Tuning a minibinder for 6-carboxy-5,6,7,8-tetrahydropterin synthase

The starting design is a 66-residue minibinder that sets three strands against its target, 6-carboxy-5,6,7,8-tetrahydropterin synthase from Myxococcota. Every structure and every effect on binding described here is predicted by computation, not measured.

Target: MWEISQETCFAAAHQLRLAPGEGERLHGHNWRVKATVRASRLDDRGFVLDFNDLGRILRELVEPYEHVFLNEIAPYDDVNPSAENIARVVADALAAKIDDARVSVNRVELWENDTCAATYFRS

Starting design: DIEVNVYVLYDEDEDGNPVRARIIVIKFKRNENGRWEFADVAAAVIEISSDDDDDEIEEVIERLLQ

A model of the two together, with the target as the first chain:
Amino acid sequence: MWEISQETCFAAAHQLRLAPGEGERLHGHNWRVKATVRASRLDDRGFVLDFNDLGRILRELVEPYEHVFLNEIAPYDDVNPSAENIARVVADALAAKIDDARVSVNRVELWENDTCAATYFRS
Amino acid sequence: DIEVNVYVLYDEDEDGNPVRARIIVIKFKRNENGRWEFADVAAAVIEISSDDDDDEIEEVIERLLQ
Repeated sequence: MWEISQETCFAAAHQLRLAPGEGERLHGHNWRVKATVRASRLDDRGFVLDFNDLGRILRELVEPYEHVFLNEIAPYDDVNPSAENIARVVADALAAKIDDARVSVNRVELWENDTCAATYFRS
Repeated sequence: DIEVNVYVLYDEDEDGNPVRARIIVIKFKRNENGRWEFADVAAAVIEISSDDDDDEIEEVIERLLQ
């Protein structure tokens, strides 16, 4: 079993919907995203995937988040834009683009800052 | 090298009439490596009538942009 990972980032604001009148704090972050992909066997080149291909796909998935108020874009207009939910949404979208019989997205890690991170595991 | 995004979000009553405007201003700054980073976010809430309050909203946007 092998893993590879790639990272990207985006700057965005969000407001968490906690309880009516409580904890609706408006924050902005320089978000850091790390995706980890697994394979049970390597391809003919000896790769899980090309690092540049993984990086490009991940960048494309988060590009719509750049410089926005996340609460105003789908699915965050319905689902609370917590780090946990963003990690899951990105992980599921990445899996839809890259998962096959050999290769699968394992997890996405999302940092709000240097110390606060959420990880979503797909399997 | 400053970028600004402005949102004006209306809350409505049960009949669909706007009663509040939430104004959100997000600022981004270009760092030394040429990358855009989050710089600041500010917000204000205005109580509004069913009549249009565009002038008040614009004044608040201008204040938040400072």

The binder's first strand runs past the target's H67, F69 and E72, making hydrogen bonds through its own E3, N5 and Y7. Its second strand lays I24, I26 and F28 across the target's A11, A13, L26, H67 and F69. Its third follows the target strand from L26 to N30, with a backbone hydrogen bond from binder F38 to target N30.

All replacements are in the binder. Each mutant is made from and compared with the baseline, the best design up to that point.

What does I23V/S49D do, in the second strand and a loop?

Result: Predicted binding is about the same, and the baseline stays. Neither position keeps up contact with the target before or after, which probably explains why losing a methyl group and adding a charge matter so little.

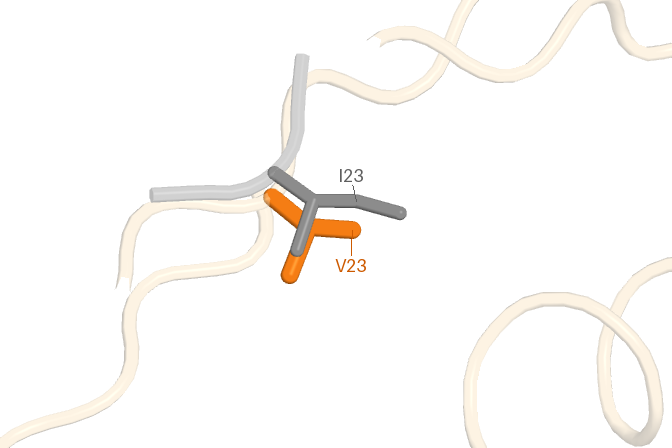
I23V, with no target residue near enough to draw; close-ups show old side chains in gray, new ones in orange and target residues in blue. Only one of the repeated predictions is pictured each time, with dashes for its possible hydrogen bonds; some don't hold up in repeat predictions, and the text doesn't count them.

And the loop replacement S49D by itself?

Result: Again, no real change in binding is expected, so it is set aside. Like the serine, the aspartate has no lasting partner on the target.

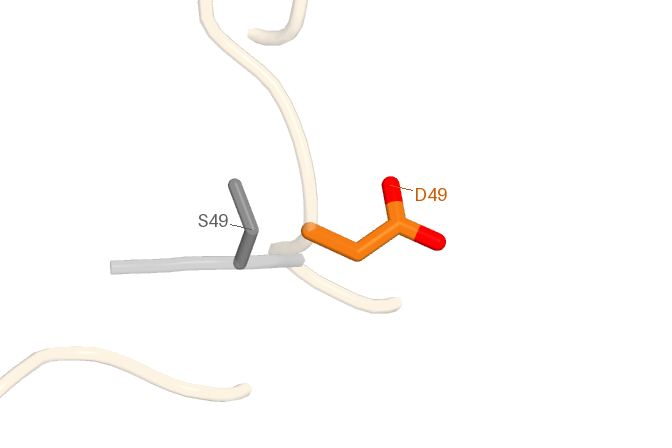
S49D, with no target residue close enough to show.

What happens with N5V/L9I, both in the first strand?

Result: This mutant is predicted to bind better and becomes the baseline. Binder N5 had a hydrogen bond to the backbone of target H67, whereas valine only grazes that residue. Isoleucine at binder position 9 rests against target F69 and E72, as leucine did. The contacts do not explain the gain. Both new side chains branch at the beta carbon and favor strands, so they may steady the binder, though their shares cannot be separated.

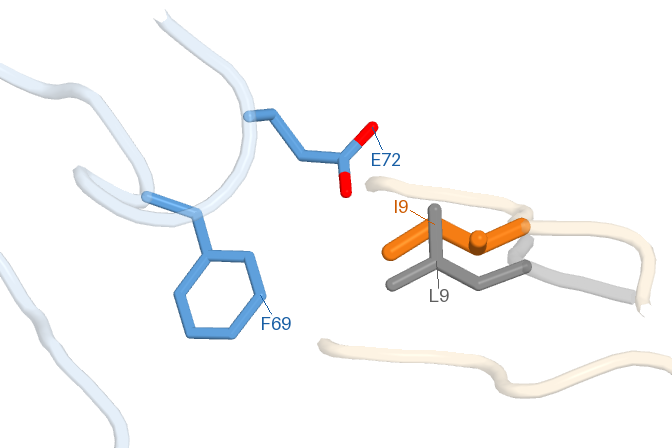
L9I beside target F69 and E72.

How does I9V/V41T fare, in the first and third strands?

Result: A weaker binder is expected, and the baseline stands. The shorter valine at binder position 9 keeps target E72 but no longer reaches F69. Threonine at 41 keeps target L26 but loses H27, while binder I24 picks up contact with target L26. Either the shortened side chain or the hydroxyl replacing a methyl could be thinning the nonpolar contact.

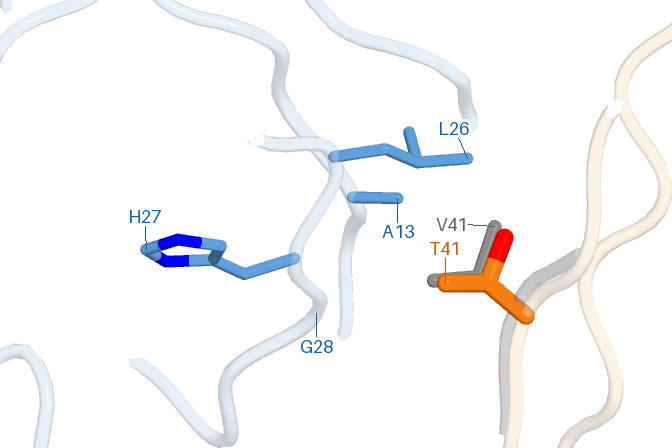
V41T with target A13, L26, H27 and G28.

What about I9M/F38Q/V41I, across those same two strands?

Result: The mutant is predicted to bind far worse and is dropped. It has no reliable placement on the target, so its new contacts are unknown. In the baseline, binder F38 covers target G28 and H29. Glycine has no side chain and leaves room for a flat ring, which glutamine may fill poorly. The changes at binder I9, against target F69, and V41, against target L26 and H27, could also contribute.

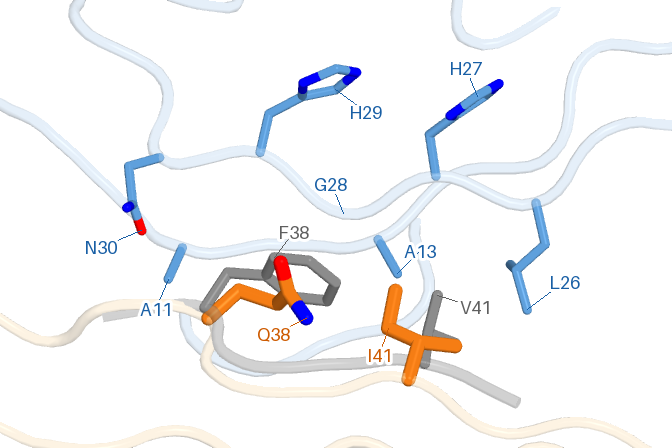
F38Q and V41I with target A11, A13 and L26 through N30.

What follows from F28Q/E37L/F38Q, in the second and third strands?

Result: This is expected to be a much weaker binder, and it is not kept. Its position on the target is uncertain. Two binder rings give way to polar amides: F28, which lay against target A11 and H67, and F38, over target G28 and H29. Binder E37, next to target N30, also turns nonpolar. Losing the rings is a plausible cause, but no single replacement is isolated.

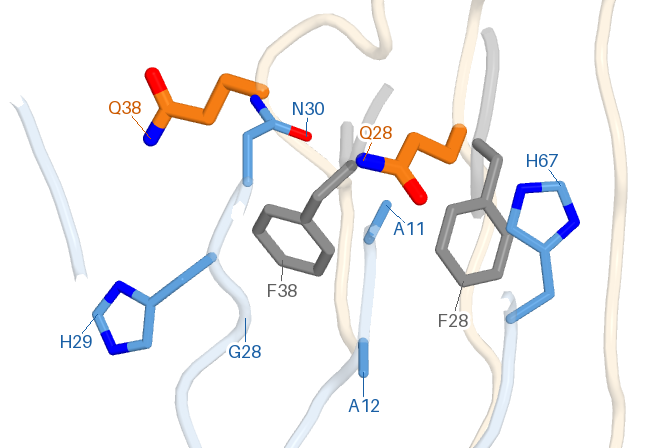
F28Q and F38Q, overlaid on the earlier design's pose, with target A11, A12, G28, H29, N30 and H67.

How does R22V/F28N do, within the second strand?

Result: Predicted binding is far worse, so the baseline holds. No trustworthy bound arrangement emerges. Binder R22 only brushed target Q15, while binder F28 sat against target A11 and H67. That makes the small, polar asparagine the likelier culprit, although the two replacements come together.

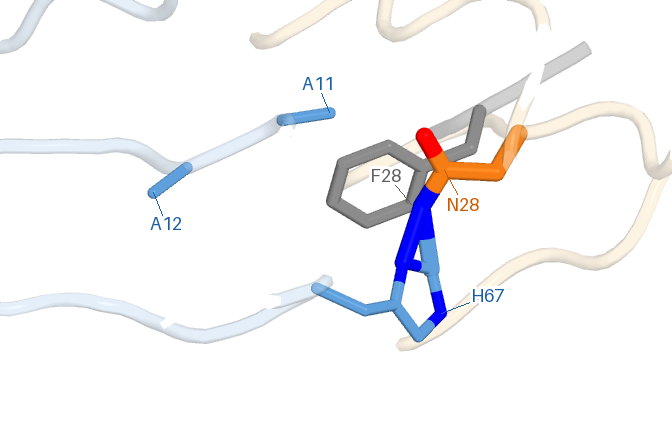
F28N near target A11, A12 and H67.

What does R22Q/I24V/A42R do, in the second and third strands?

Result: The mutant is expected to be a stronger binder, and all three replacements enter the baseline. Binder Q22 forms a hydrogen bond with target Q15, which arginine merely skimmed; two amides pair well because each can both donate and accept. Binder V24 keeps the contact with target F69, and R42 touches target L26 as lightly as alanine did. Binder V41 also gains target A13. The new bond and the added contact may both help, but the credit belongs to the set.

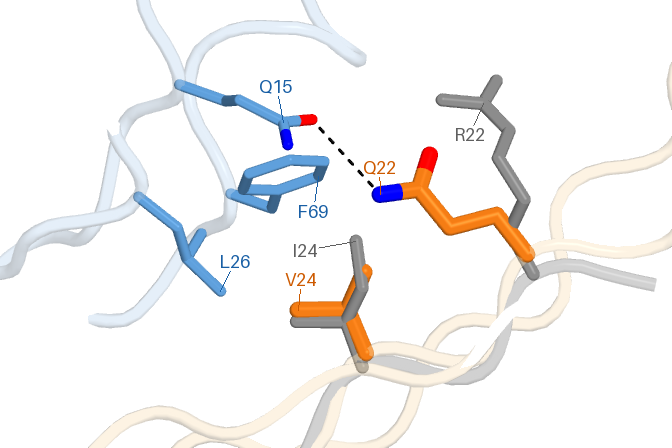
I24V and R22Q with target Q15, L26 and F69.

What happens with I26Y, in the second strand?

Result: It is predicted to bind far worse and is discarded. Binder I26 fits against target A13 and F69, a nonpolar spot, and with tyrosine the complex cannot be modelled with confidence. This replacement alone is responsible, probably because a long ring tipped with a hydroxyl is too bulky or too polar for the space.

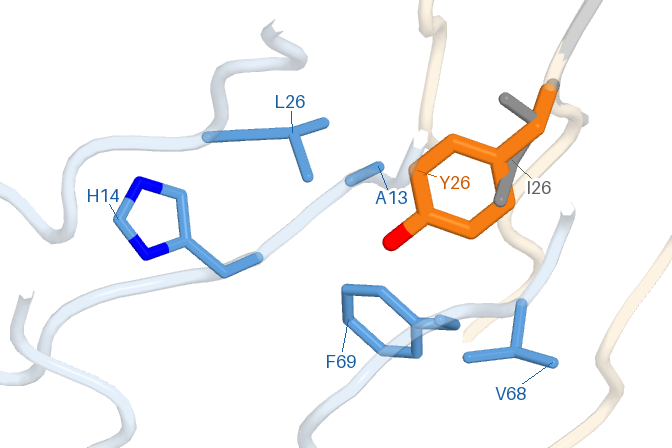
I26Y, overlaid on the earlier design's pose, with target A13, H14, L26, V68 and F69.

How about E58L, in the binder's helix?

Result: Expected binding is essentially unchanged, as is the baseline. Neither glutamate nor leucine stays in touch with the target, so the added nonpolar surface apparently has nothing there to meet.

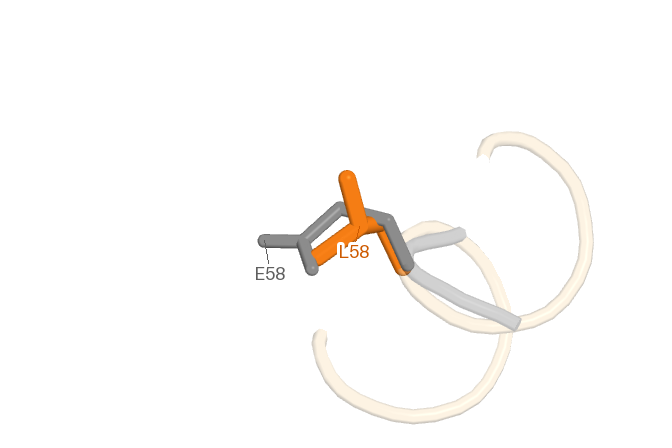
E58L, with no target residue within drawing range.

What comes of E37Q, in the third strand?

Result: This mutant is predicted to bind about as well as the baseline and is not adopted. Glutamine leans on target N30 just as glutamate did. The two are similar in shape, which suggests that this contact does not need the negative charge.

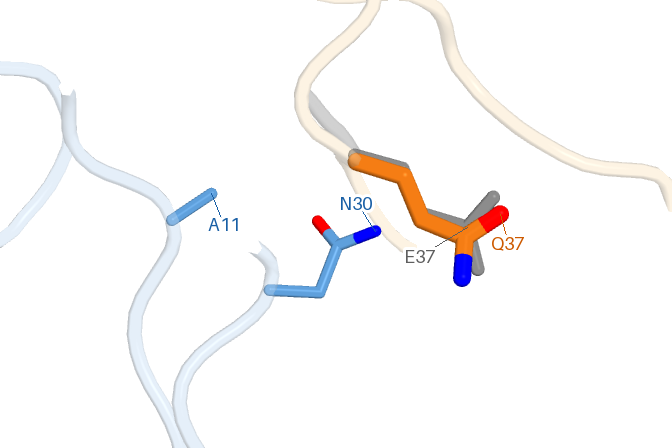
E37Q beside target A11 and N30.

How does I9W/R35Y/V41I fare, in the first and third strands?

Result: A much weaker binder is expected, and the baseline remains. The mutant finds no dependable seat on the target. Binder I9 lay against target F69 and E72, R35 lightly met target C9, and V41 nestled against target A13, L26 and H27. Larger side chains at 9 and 41 may crowd those sites. V41I has appeared in both of its mutants alongside other changes, so its own effect is unknown.

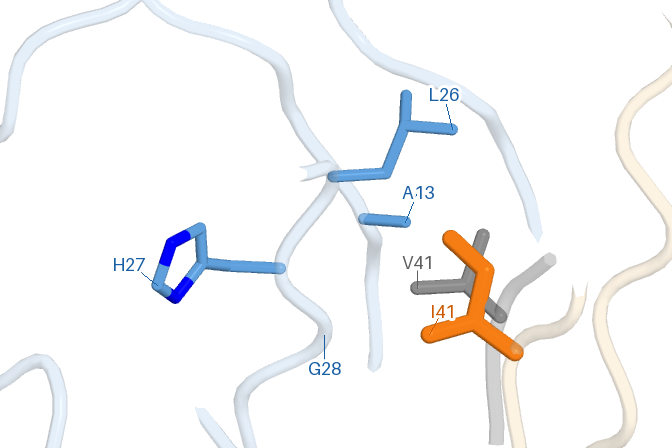
V41I with target A13, L26, H27 and G28.

What about F28Q/E37S, in the second and third strands?

Result: The prediction is for far worse binding, and the pair is left behind. How it would sit is unresolved. Serine may be too short to keep binder E37's contact with target N30. Still, this is another large loss in which binder F28 turns polar, now with F38 intact, which casts suspicion on removing the ring from target A11 and H67.

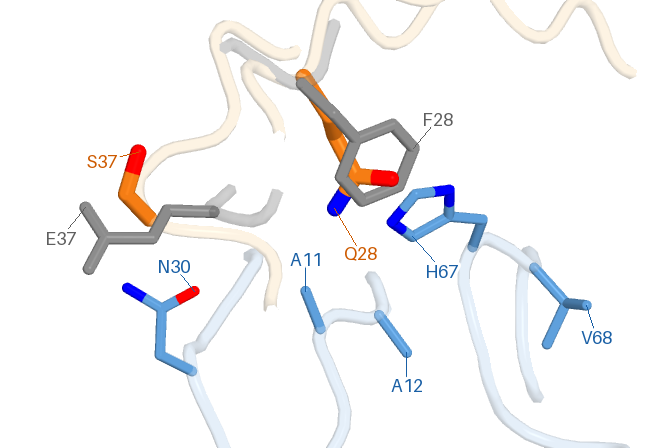
F28Q and E37S, overlaid on the earlier design's pose, with target A11, A12, N30, H67 and V68.

What does I9W/F28H/F38Y do, with one replacement in each strand?

Result: It is expected to be a far weaker binder and goes no further. The model cannot place it with any assurance. Tryptophan adds bulk where binder I9 met target F69 and E72, histidine offers a smaller, more polar ring toward target A11 and H67, and tyrosine adds a hydroxyl where binder F38 covered target G28 and H29. Any of these might spoil the fit, so aromatic character alone seems insufficient.

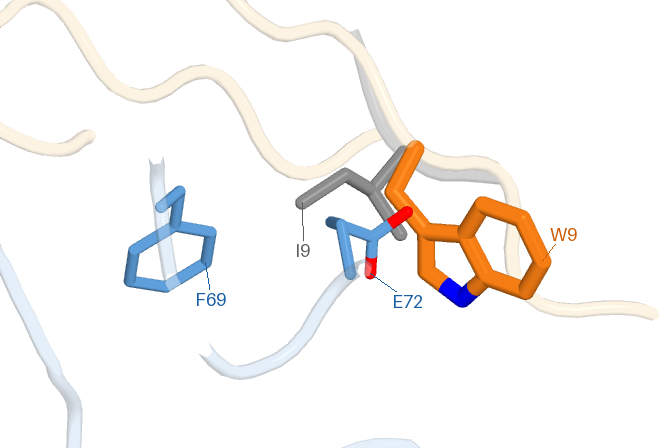
I9W, overlaid on the earlier design's pose, with target F69 and E72.

What happens with V5A/F28M, in the first and second strands?

Result: This mutant is predicted to bind far worse, leaving the baseline in place. Binder A5 grazes target H67 as valine did, and M28 still lies against target A11 and H67. Elsewhere, binder F38 loses target H29 and binder V41 loses target A13. Flexible methionine may brace the interface less well than a rigid ring, or alanine may loosen the first strand.

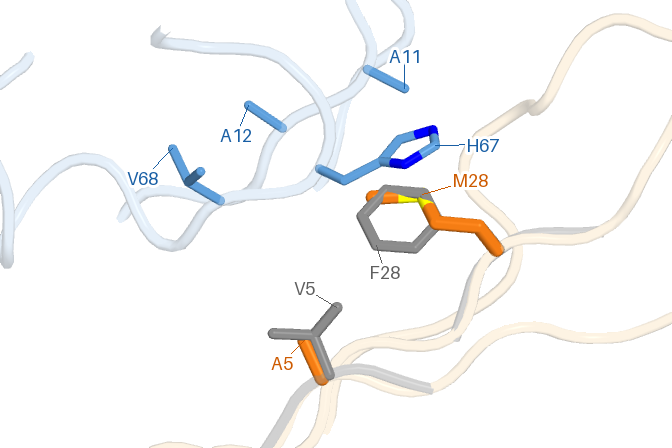
F28M and V5A with target A11, A12, H67 and V68.

How does W36L do, in the third strand?

Result: Better binding is predicted, and this becomes the baseline. Leucine keeps tryptophan's contact with target H67, and its backbone now forms a hydrogen bond to that residue, while binder E3 loses its own bond to H67. The smaller side chain may let the strand settle where its backbone can reach the histidine.

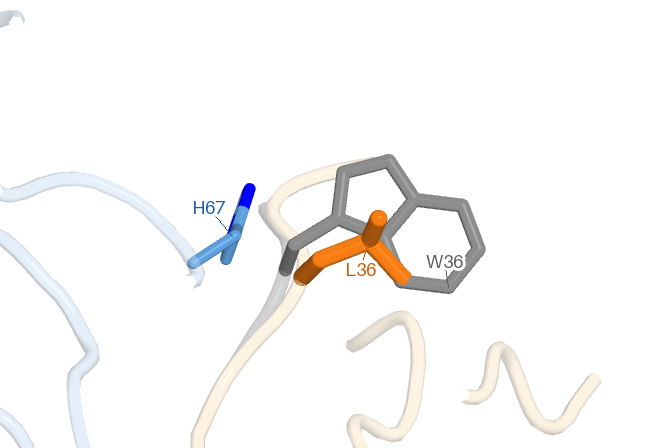
W36L next to target H67.

What follows from L36T/E37R, neighbors in the third strand?

Result: The mutant is expected to be a weaker binder, so the baseline is retained. Binder T36 still touches target H67, but the backbone hydrogen bond is gone. Binder R37 rests on target N30 as glutamate did. The lost bond is a reasonable explanation, though the reversed charge could also count.

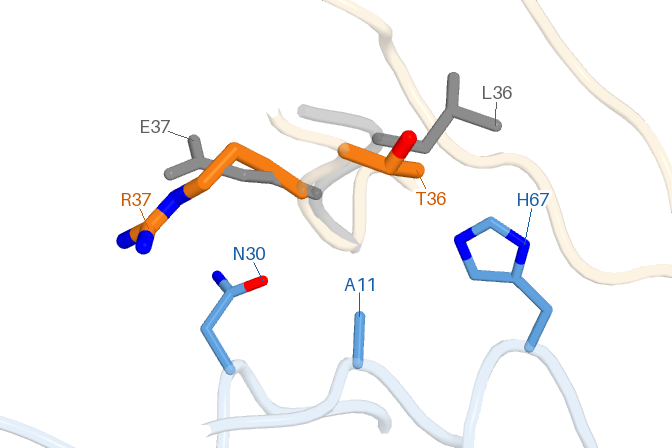
L36T and E37R with target A11, N30 and H67.

What does F28N do by itself, in the second strand?

Result: It is predicted to bind far worse and is not carried forward. No convincing complex is obtained. Here the loss traces to one replacement, supporting the inference that the patch at target A11 and H67 wants a large nonpolar ring.

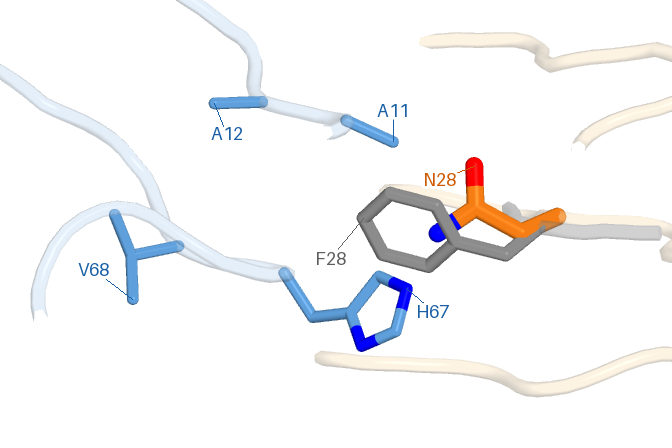
F28N, overlaid on the earlier design's pose, with target A11, A12, H67 and V68.

The best design overall carries N5V/L9I/R22Q/I24V/W36L/A42R. It is predicted to bind far better than the starting design, and its interface is modelled with confidence.

Final design: DIEVVVYVIYDEDEDGNPVRAQIVVIKFKRNENGRLEFADVRAAVIEISSDDDDDEIEEVIERLLQ

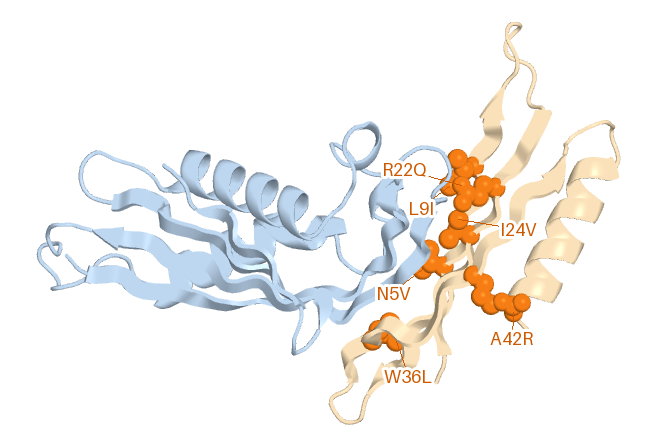
The whole final complex, with the target in pale blue, the binder in pale orange and side chains that differ from the start as orange spheres.

For this target, the predictions favor a closely fitted, mostly nonpolar strand face. The clearest preferences are binder F28 against target A11 and H67, and binder I26 against target A13 and F69. Every mutant that replaces either is predicted to bind far worse. Around them, the best design places Y7, I9 and V24 on target F69, F38 over target G28 and H29, and V41 against target A13, L26 and H27. Support for these choices is less direct, since Y7 is never varied and the others change only in combinations.

The favored design also has hydrogen bonds from binder Y7 to the backbone of target F69, from Q22 to target Q15, and from the backbones of L36 and F38 to target H67 and N30. Binder R35 forms a salt bridge with target E66. Leucine is preferred to tryptophan at binder position 36, while 37 accepts glutamate or glutamine.

The predictions argue against small polar residues at binder position 28 and tyrosine at 26, and more tentatively against changing the size or polarity of I9, F38 and V41. The replacements tried at 23, 49 and 58, away from the interface, bring no expected gain.